The target was the Roadblock/LAMTOR2 domain-containing protein from Chloroflexota bacterium.

Target sequence: MAGLGVTKHKENLKIRKNTLTRSCPYATVSAQSSAKNLPRLRNQERSEALAQSRTQQLVERLRNLQASSPDIEASAIVSVDGLTIASALPQGIEEDRVSAMSAAMLSLGERIASELGRGALEQVYIKGNQGYVVLMAVGEEAVLTALAREGAKLGLIFLDMRRAAEDIAKLL

Starting minibinder: MKELLDEIEELADEIILNGITYEGVRALRERVRELREEVAEAGGEEAEEYDKKARRYSELAGEYQYIYDRRNQ

A model of the two together, with the target as the first chain:
């Protein structure tokens, strides 16, 4: 295991925007690398590969979520500051807007639940006439956002997202 | 098998709308048990798809049962 410089390397941030992997049809930044399959590398390249591996793990969690919950059409992990950490969103959706809106909505939901004596927020869900948006906290620093089709089975979605949020929190 | 699954889905939706109650969780668990029995008798590829869904709802019912027990001990 070669963990040298994984978290500090600027090239790791660029790599998360790289579209090298062909396994994620929705992700544009984090799904394009498969660092674990890289051949023998120098120390700097090994650090970049490990950073790509963490980003790839986050994208894998999103893919697993969508596979186990087929009503979920798209998902993203967003920082509470409104920046995209990982995504599996269809092309044509502006990630920056989804991320900013997701962070703001969860924050407001947490405040409302607290101010009105409803306790800790469990989820926010928005029912539109074309489907749902569901938001859950991931630890204290991130938001898991999912888009679900009309007719989605919300109980299963909440179950799957809660489990995914717990797993993702361990990776952040 | 479809009729049972439709009832299971409606029961789960009712729990979302009305909250976790003893009666709601009990009904969900019973219908899931019945679907799993029907799947075991039928076999085949169609039954396998219903089995997957039954397992998912069994997990959900277990989660609701755990939450109910913790709240009402």
């Amino acid at each position: 295991m070669a963990g040298l410089g994984v978290t500090k390397h600027k090239e790791n941030l660029k790599i998360r925007k790289n579209t090298l992997t062909r396994s994620c049809p929705y992700a544009t930044v984090s799904a394009q690398s498969s660092a674990k399959n890289l051949p023998r590398l120098r120390n700097q390249e090994r650090s970049e590969a490990l950073a790509q591996s963490r980003t790839q793990q986050l994208v894998e969690r999103l893919r697993n979520l969508q596979a186990s919950s087929p009503d979920i059409e798209a998902s993203a992990i967003v920082s509470v500051d409104g920046l995209t950490i990982a995504s599996a969103l269809p092309q044509g959706i502006e990630e920056d807007r989804v991320s900013a809106m997701s962070a703001a909505m969860l924050s407001l939901g947490e405040r409302i639940a607290s101010e009105l004596g409803r306790g800790a927020l469990e989820q926010v869900y928005i029912k539109g006439n074309q489907g749902y948006v569901v938001l859950m906290a991931v630890g204290e620093e991130a938001v898991l956002t999912a888009l679900a089709r009309e007719g989605a089975k919300l109980g299963l979605i909440f179950l799957d997202m809660r489990r995914a949020a717990e797993d993702i929190a361990k990776l952040l | 098998m479809k009729e049972l699954l439709d009832e299971i889905e409606e029961l789960a939706d009712e729990i979302i709308l009305n909250g976790i109650t003893y009666e709601g969780v009990r009904a969900l668990r019973e219908r899931v048990r019945e679907l799993r029995e029907e799947v075991a008798e039928a076999g085949g590829e169609e039954a396998e798809e219903y089995d997957k869904k039954a397992r998912r709802y069994s997990e959900l019912a277990g989660e609701y049962q755990y939450i109910y027990d913790r709240r009402n001990q």

All structures and binding effects described here came from computation, not measurement.

In trial 1, the isoleucine 16 to alanine variant was set against the starting design, and its predicted binding was superior. Ile16 had rested against target Gly155 and Phe158; Ala16 kept only Phe158, and the pose shifted. Binder Asp13 gained hydrogen bonds to the target backbone at Leu154 and Gly155, and binder Leu17 met target Tyr125. The smaller side chain probably let helix 1 settle more favorably. This variant became the reference, the design on which subsequent mutations were made.

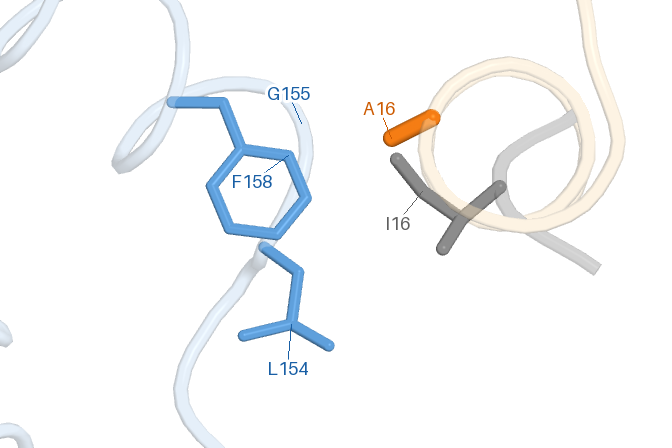
Isoleucine 16 (old side chain, gray) to alanine (new, orange), with target Leu154, Gly155 and Phe158 (blue). These views use one predicted model apiece and draw its polar contacts as dashes; the text goes by what most predictions agree on, which may be fewer bonds.

In trial 2, owing to arginine 56 to phenylalanine, the modelled complex weakened greatly. Arg56, on helix 3, had lain against target Leu156 and formed a salt bridge with Asp160. The variant could not be placed reliably, perhaps because an uncharged ring offered that aspartate no partner.

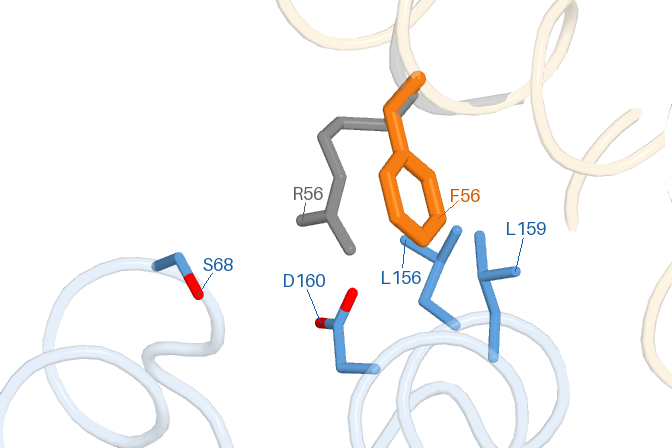
Arginine 56 to phenylalanine, overlaid on the earlier pose, with target Leu156, Leu159 and Asp160.

Trial 3 modified the binder through arginine 56 to threonine, and its predicted affinity fell sharply. Thr56 still touched target Leu156, but the bridge to Asp160 disappeared, as did the one between binder Glu63 and target Arg162. A short, neutral side chain apparently could not replace arginine's reach and charge.

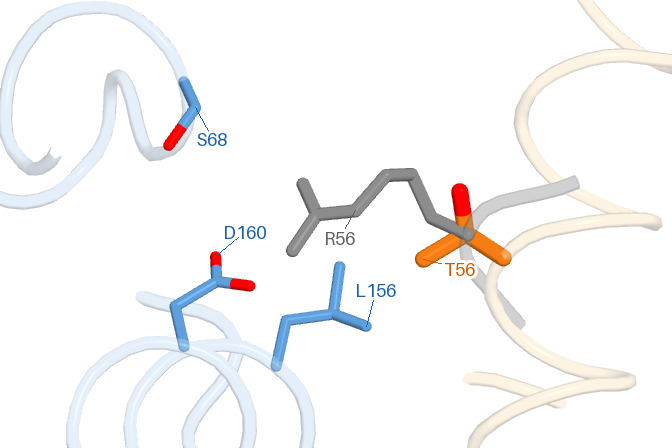
Arginine 56 to threonine, with target Ser68, Leu156 and Asp160.

Carrying alanine 12 to glycine in trial 4, the binder was expected to attach more firmly. This helix 1 position only grazed target Gly155 before and after, so the contacts did not explain the gain. Removing the methyl group may have eased a close approach. The variant became the reference.

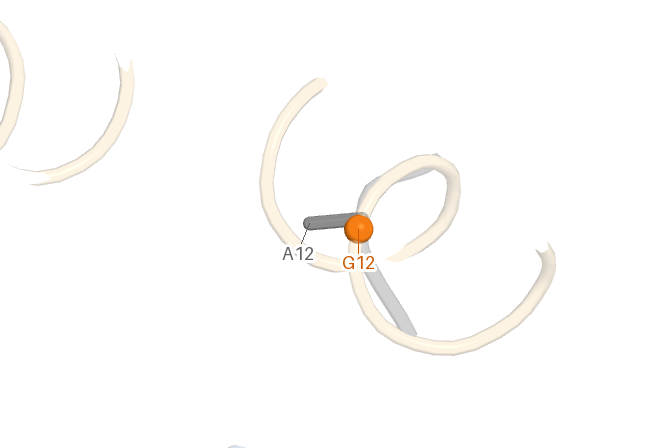
Alanine 12 to glycine, with no target residue near enough to draw.

With isoleucine 15 to leucine, valine 32 to isoleucine and glycine 62 to aspartate in trial 5, the modelled binder held the target more firmly. These positions, on helices 1, 2 and 3 respectively, made no lasting target contact before or after, though binder Leu17 now also met target Phe158. The benefit was presumably indirect and could not be assigned to any single mutation. All three entered the reference.

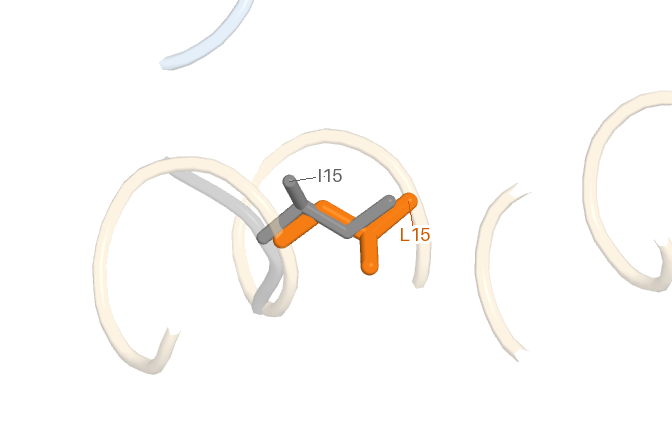
Isoleucine 15 to leucine, with no target residue near enough to draw.

Once alanine 16 to serine was in the sequence in trial 6, predicted affinity was much lower. Ser16 still met target Phe158, but binder Asp13 lost its packing against target Lys153, and binder Leu60 against target Leu156. A hydroxyl probably suited this nonpolar spot poorly.

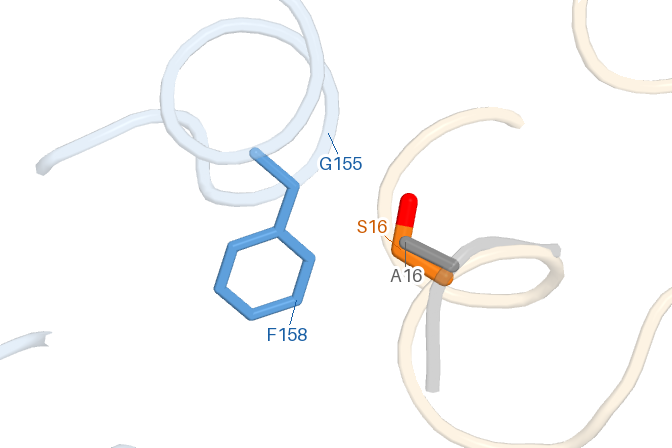
Alanine 16 to serine, with target Gly155 and Phe158.

Trial 7 set glycine 12 to serine, leucine 17 to tryptophan and tyrosine 57 to isoleucine together against the reference, and computed binding was far inferior. Gly12 had brushed target Gly155, Leu17 had nestled among target Tyr125, Leu154 and Phe158, and Tyr57 had covered target Leu156. No dependable pose emerged. Added bulk on helix 1 was a plausible cause, but the effects could not be separated.

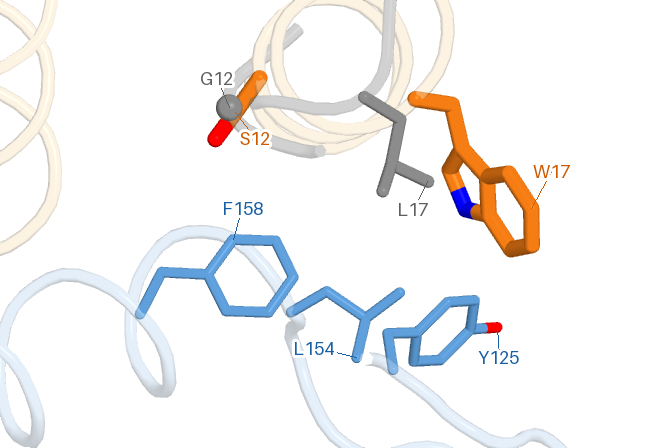
Leucine 17 to tryptophan and glycine 12 to serine, with target Tyr125, Leu154 and Phe158.

In trial 8, owing to tyrosine 57 to phenylalanine, the predicted complex weakened. Either ring reached from helix 3 to target Leu156, so the contacts left the cost of removing the hydroxyl unexplained.

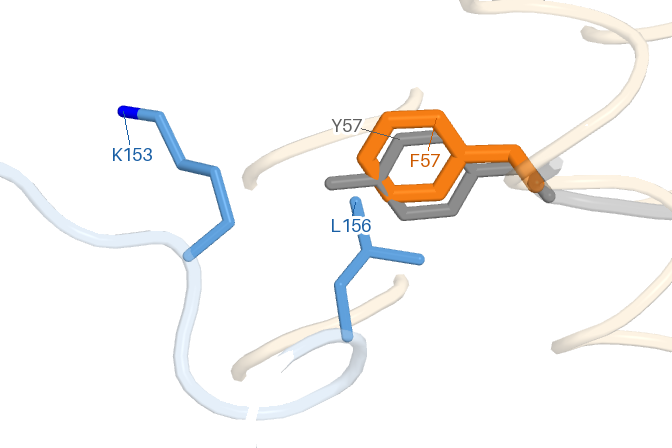
Tyrosine 57 to phenylalanine, with target Lys153 and Leu156.

Trial 9 modified the binder through glutamate 9 to aspartate, aspartate 13 to alanine and glutamate 59 to arginine, and its computed affinity fell steeply. Glu9 had paired with target Lys153, Asp13 with the target backbone, and Glu59 with target Arg163. The variant's placement was uncertain. A shorter acid, the removal of hydrogen-bond acceptors and a reversed charge could each have contributed.

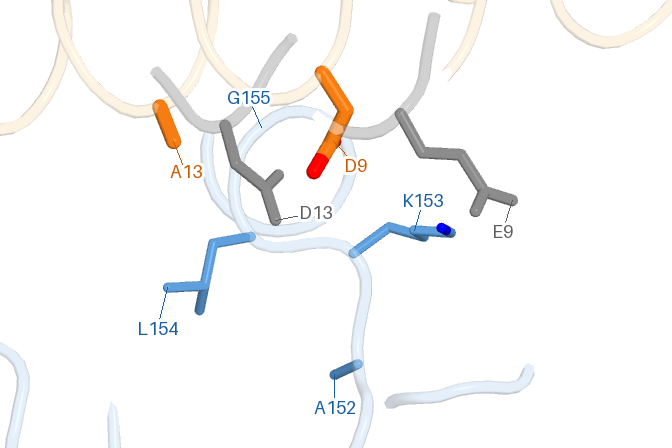
Glutamate 9 to aspartate and aspartate 13 to alanine, with target Lys153, Leu154 and Gly155.

Carrying leucine 60 to isoleucine in trial 10, the binder was predicted to attach far less firmly. Both side chains reached from helix 3 to target Gly155, Leu156 and Leu159, so no lost contact accounted for this. Isoleucine branches nearer the backbone, which may have suited the surface or the helix less well.

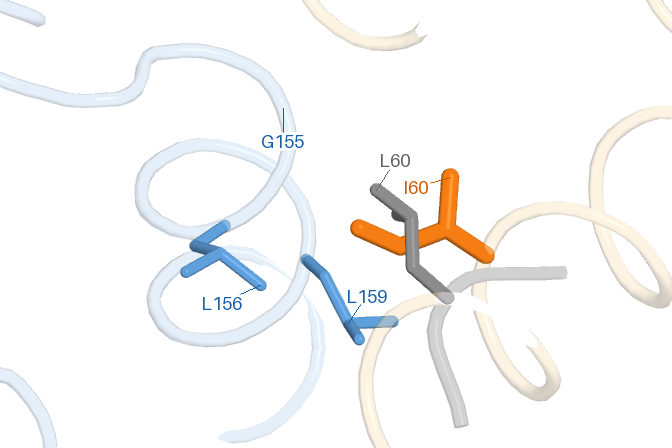
Leucine 60 to isoleucine, with target Gly155, Leu156 and Leu159.

With arginine 56 to histidine in trial 11, the modelled binder held the target less firmly. His56 stayed against target Leu156 and avoided arginine's closeness to the like-charged target Arg163, but the salt bridge to Asp160 became a hydrogen bond. Keeping a polar link there may explain why histidine cost less than phenylalanine or threonine.

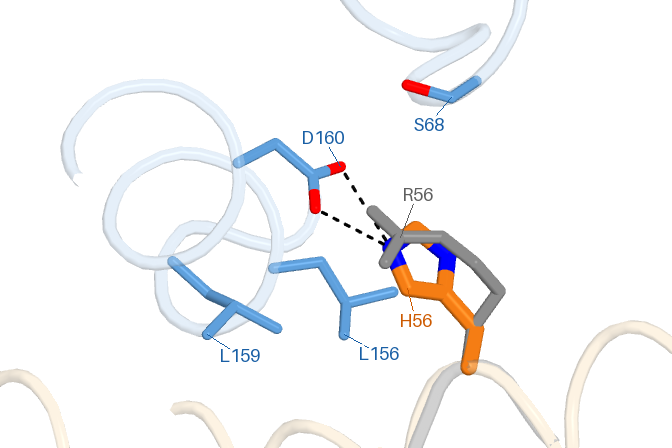
Arginine 56 to histidine, the old binder overlaid on the new pose, with target Leu156, Leu159 and Asp160.

Once glutamate 9 to lysine was in place in trial 12, expected affinity was lower. Lys9 still touched target Lys153 but, being positive, could not form the salt bridge. Binder Tyr57 gained contact with that target lysine while binder Asp13 lost it. The missing charge pair was the likeliest cause.

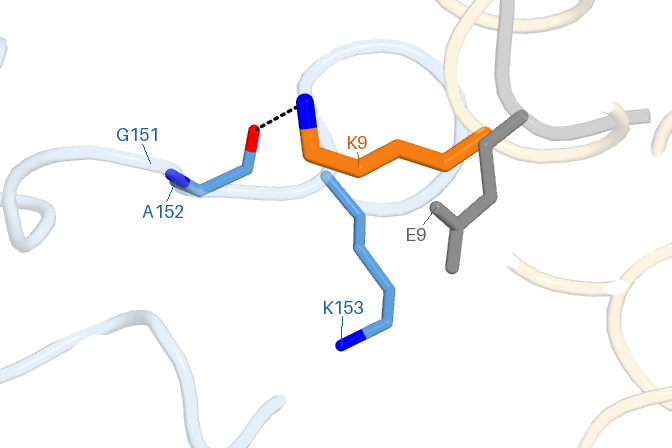
Glutamate 9 to lysine, with target Gly151, Ala152 and Lys153.

Trial 13 compared a variant bearing aspartate 13 to glutamate, arginine 56 to asparagine and glutamate 63 to serine with the reference, and predicted binding was far inferior. The original residues had engaged the target's backbone, Asp160 and Arg162, respectively. The variant had no trustworthy pose, perhaps because polar anchors on both contacting helices changed at once.

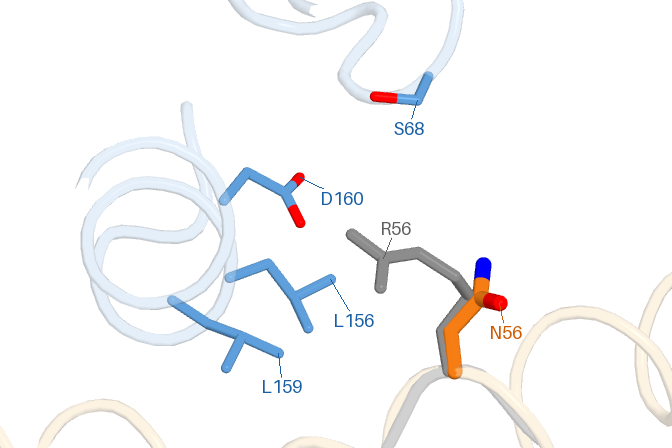
Arginine 56 to asparagine, overlaid on the earlier pose, with target Leu156, Leu159 and Asp160.

In trial 14, owing to tyrosine 57 to alanine, the computed complex weakened severely. Unlike tyrosine, Ala57 did not reach target Leu156 or keep any other partner. Since phenylalanine had cost less, the ring's packing seemed to matter.

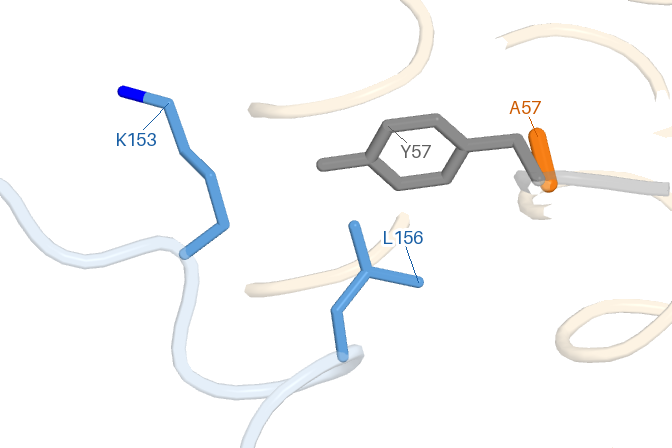
Tyrosine 57 to alanine, with target Lys153 and Leu156.

Trial 15 altered the binder through glutamate 9 to arginine, and its predicted affinity fell sharply. Arg9 hydrogen-bonded to the target backbone at Gly151 and Ala152 and still touched Lys153, but the salt bridge gave way to neighboring positive charges. That repulsion probably outweighed the new bonds.

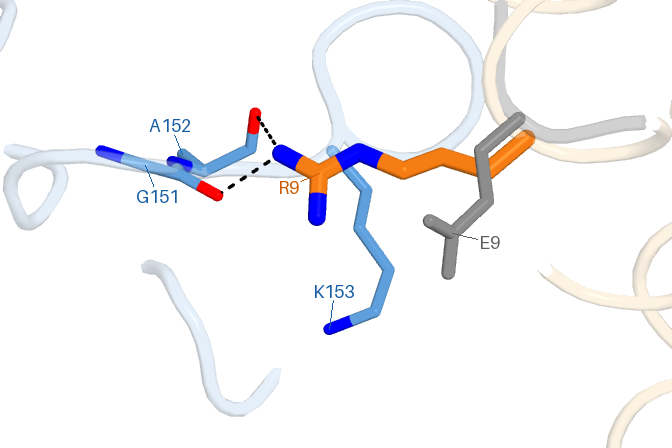
Glutamate 9 to arginine, with target Gly151, Ala152 and Lys153.

Carrying arginine 71 to lysine in trial 16, the binder was expected to attach about as firmly as before. Arg71, near the end of helix 3, had formed a salt bridge with Glu122 in a target loop, whereas Lys71 found no regular partner. That bridge apparently contributed little. The reference kept Arg71.

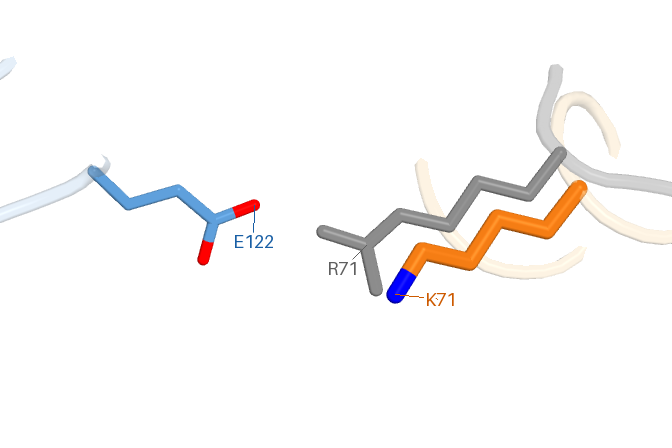
Arginine 71 to lysine, with target Glu122.

With leucine 17 to tyrosine in trial 17, the modelled binder held the target much less firmly. Leucine had fitted against target Tyr125, Leu154 and Phe158, while tyrosine merely skimmed Tyr125. The longer, rigid ring probably could not settle into this hydrophobic patch.

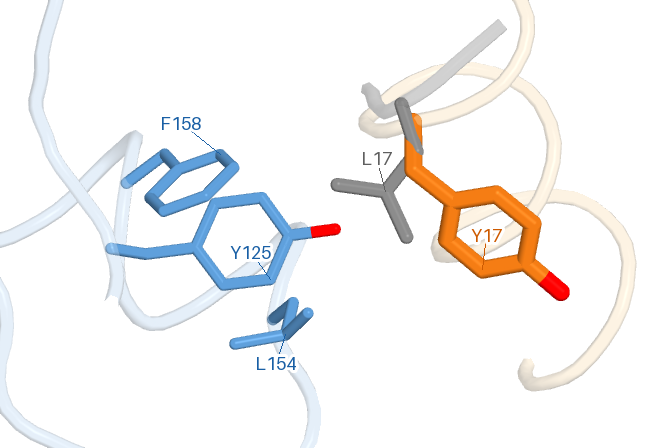
Leucine 17 to tyrosine, with target Tyr125, Leu154 and Phe158.

Once leucine 60 to glutamate was introduced in trial 18, computed affinity was far lower. Glu60 kept target Gly155 and Leu156 but lost Leu159, and binder Asp13 slipped from target Lys153. Placing a charge against nonpolar side chains was probably costly.

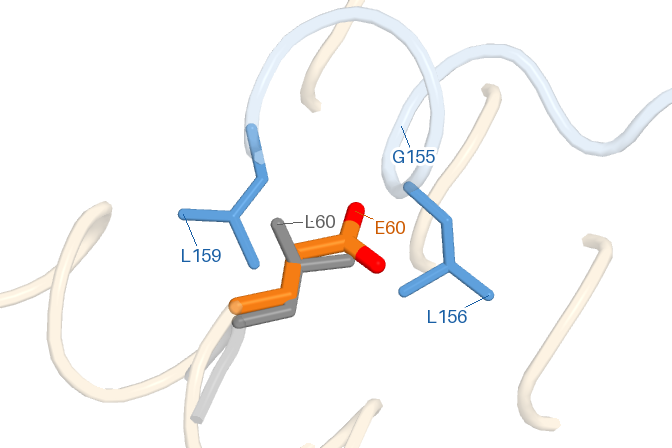
Leucine 60 to glutamate, with target Gly155, Leu156 and Leu159.

The best design was the reference from trial 5, carrying Gly12, Leu15, Ala16, Ile32 and Asp62. Its predicted binding was far better than the starting design's, and its interface was modelled with confidence.

Final sequence: MKELLDEIEELGDELALNGITYEGVRALRERIRELREEVAEAGGEEAEEYDKKARRYSELADEYQYIYDRRNQ

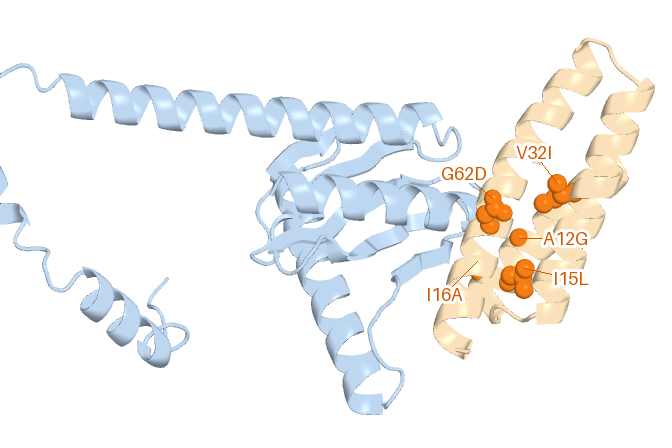
The final complex, target pale blue and binder pale orange, with side chains that differ from the start as orange spheres.

The predictions favored a close nonpolar fit around target Leu154 to Leu159. On binder helix 1, that meant glycine at 12, alanine at 16 beside target Phe158, and leucine at 17 against target Tyr125, Leu154 and Phe158. On helix 3, it meant tyrosine at 57 over target Leu156 and leucine at 60, where even isoleucine fared badly.

Around this core they favored complementary charges: binder Glu9 for target Lys153 and binder Arg56 for target Asp160. Binder Asp13 bonded to the target backbone, and binder Glu59 and Glu63 paired with target Arg163 and Arg162, though none was mutated alone. The salt bridge from binder Arg71 appeared dispensable. In the binder, the predictions argued against a positive charge at 9, bulk or polarity at 16, a large ring at 17, a neutral residue at 56, trimming the tyrosine at 57, and an acid at 60.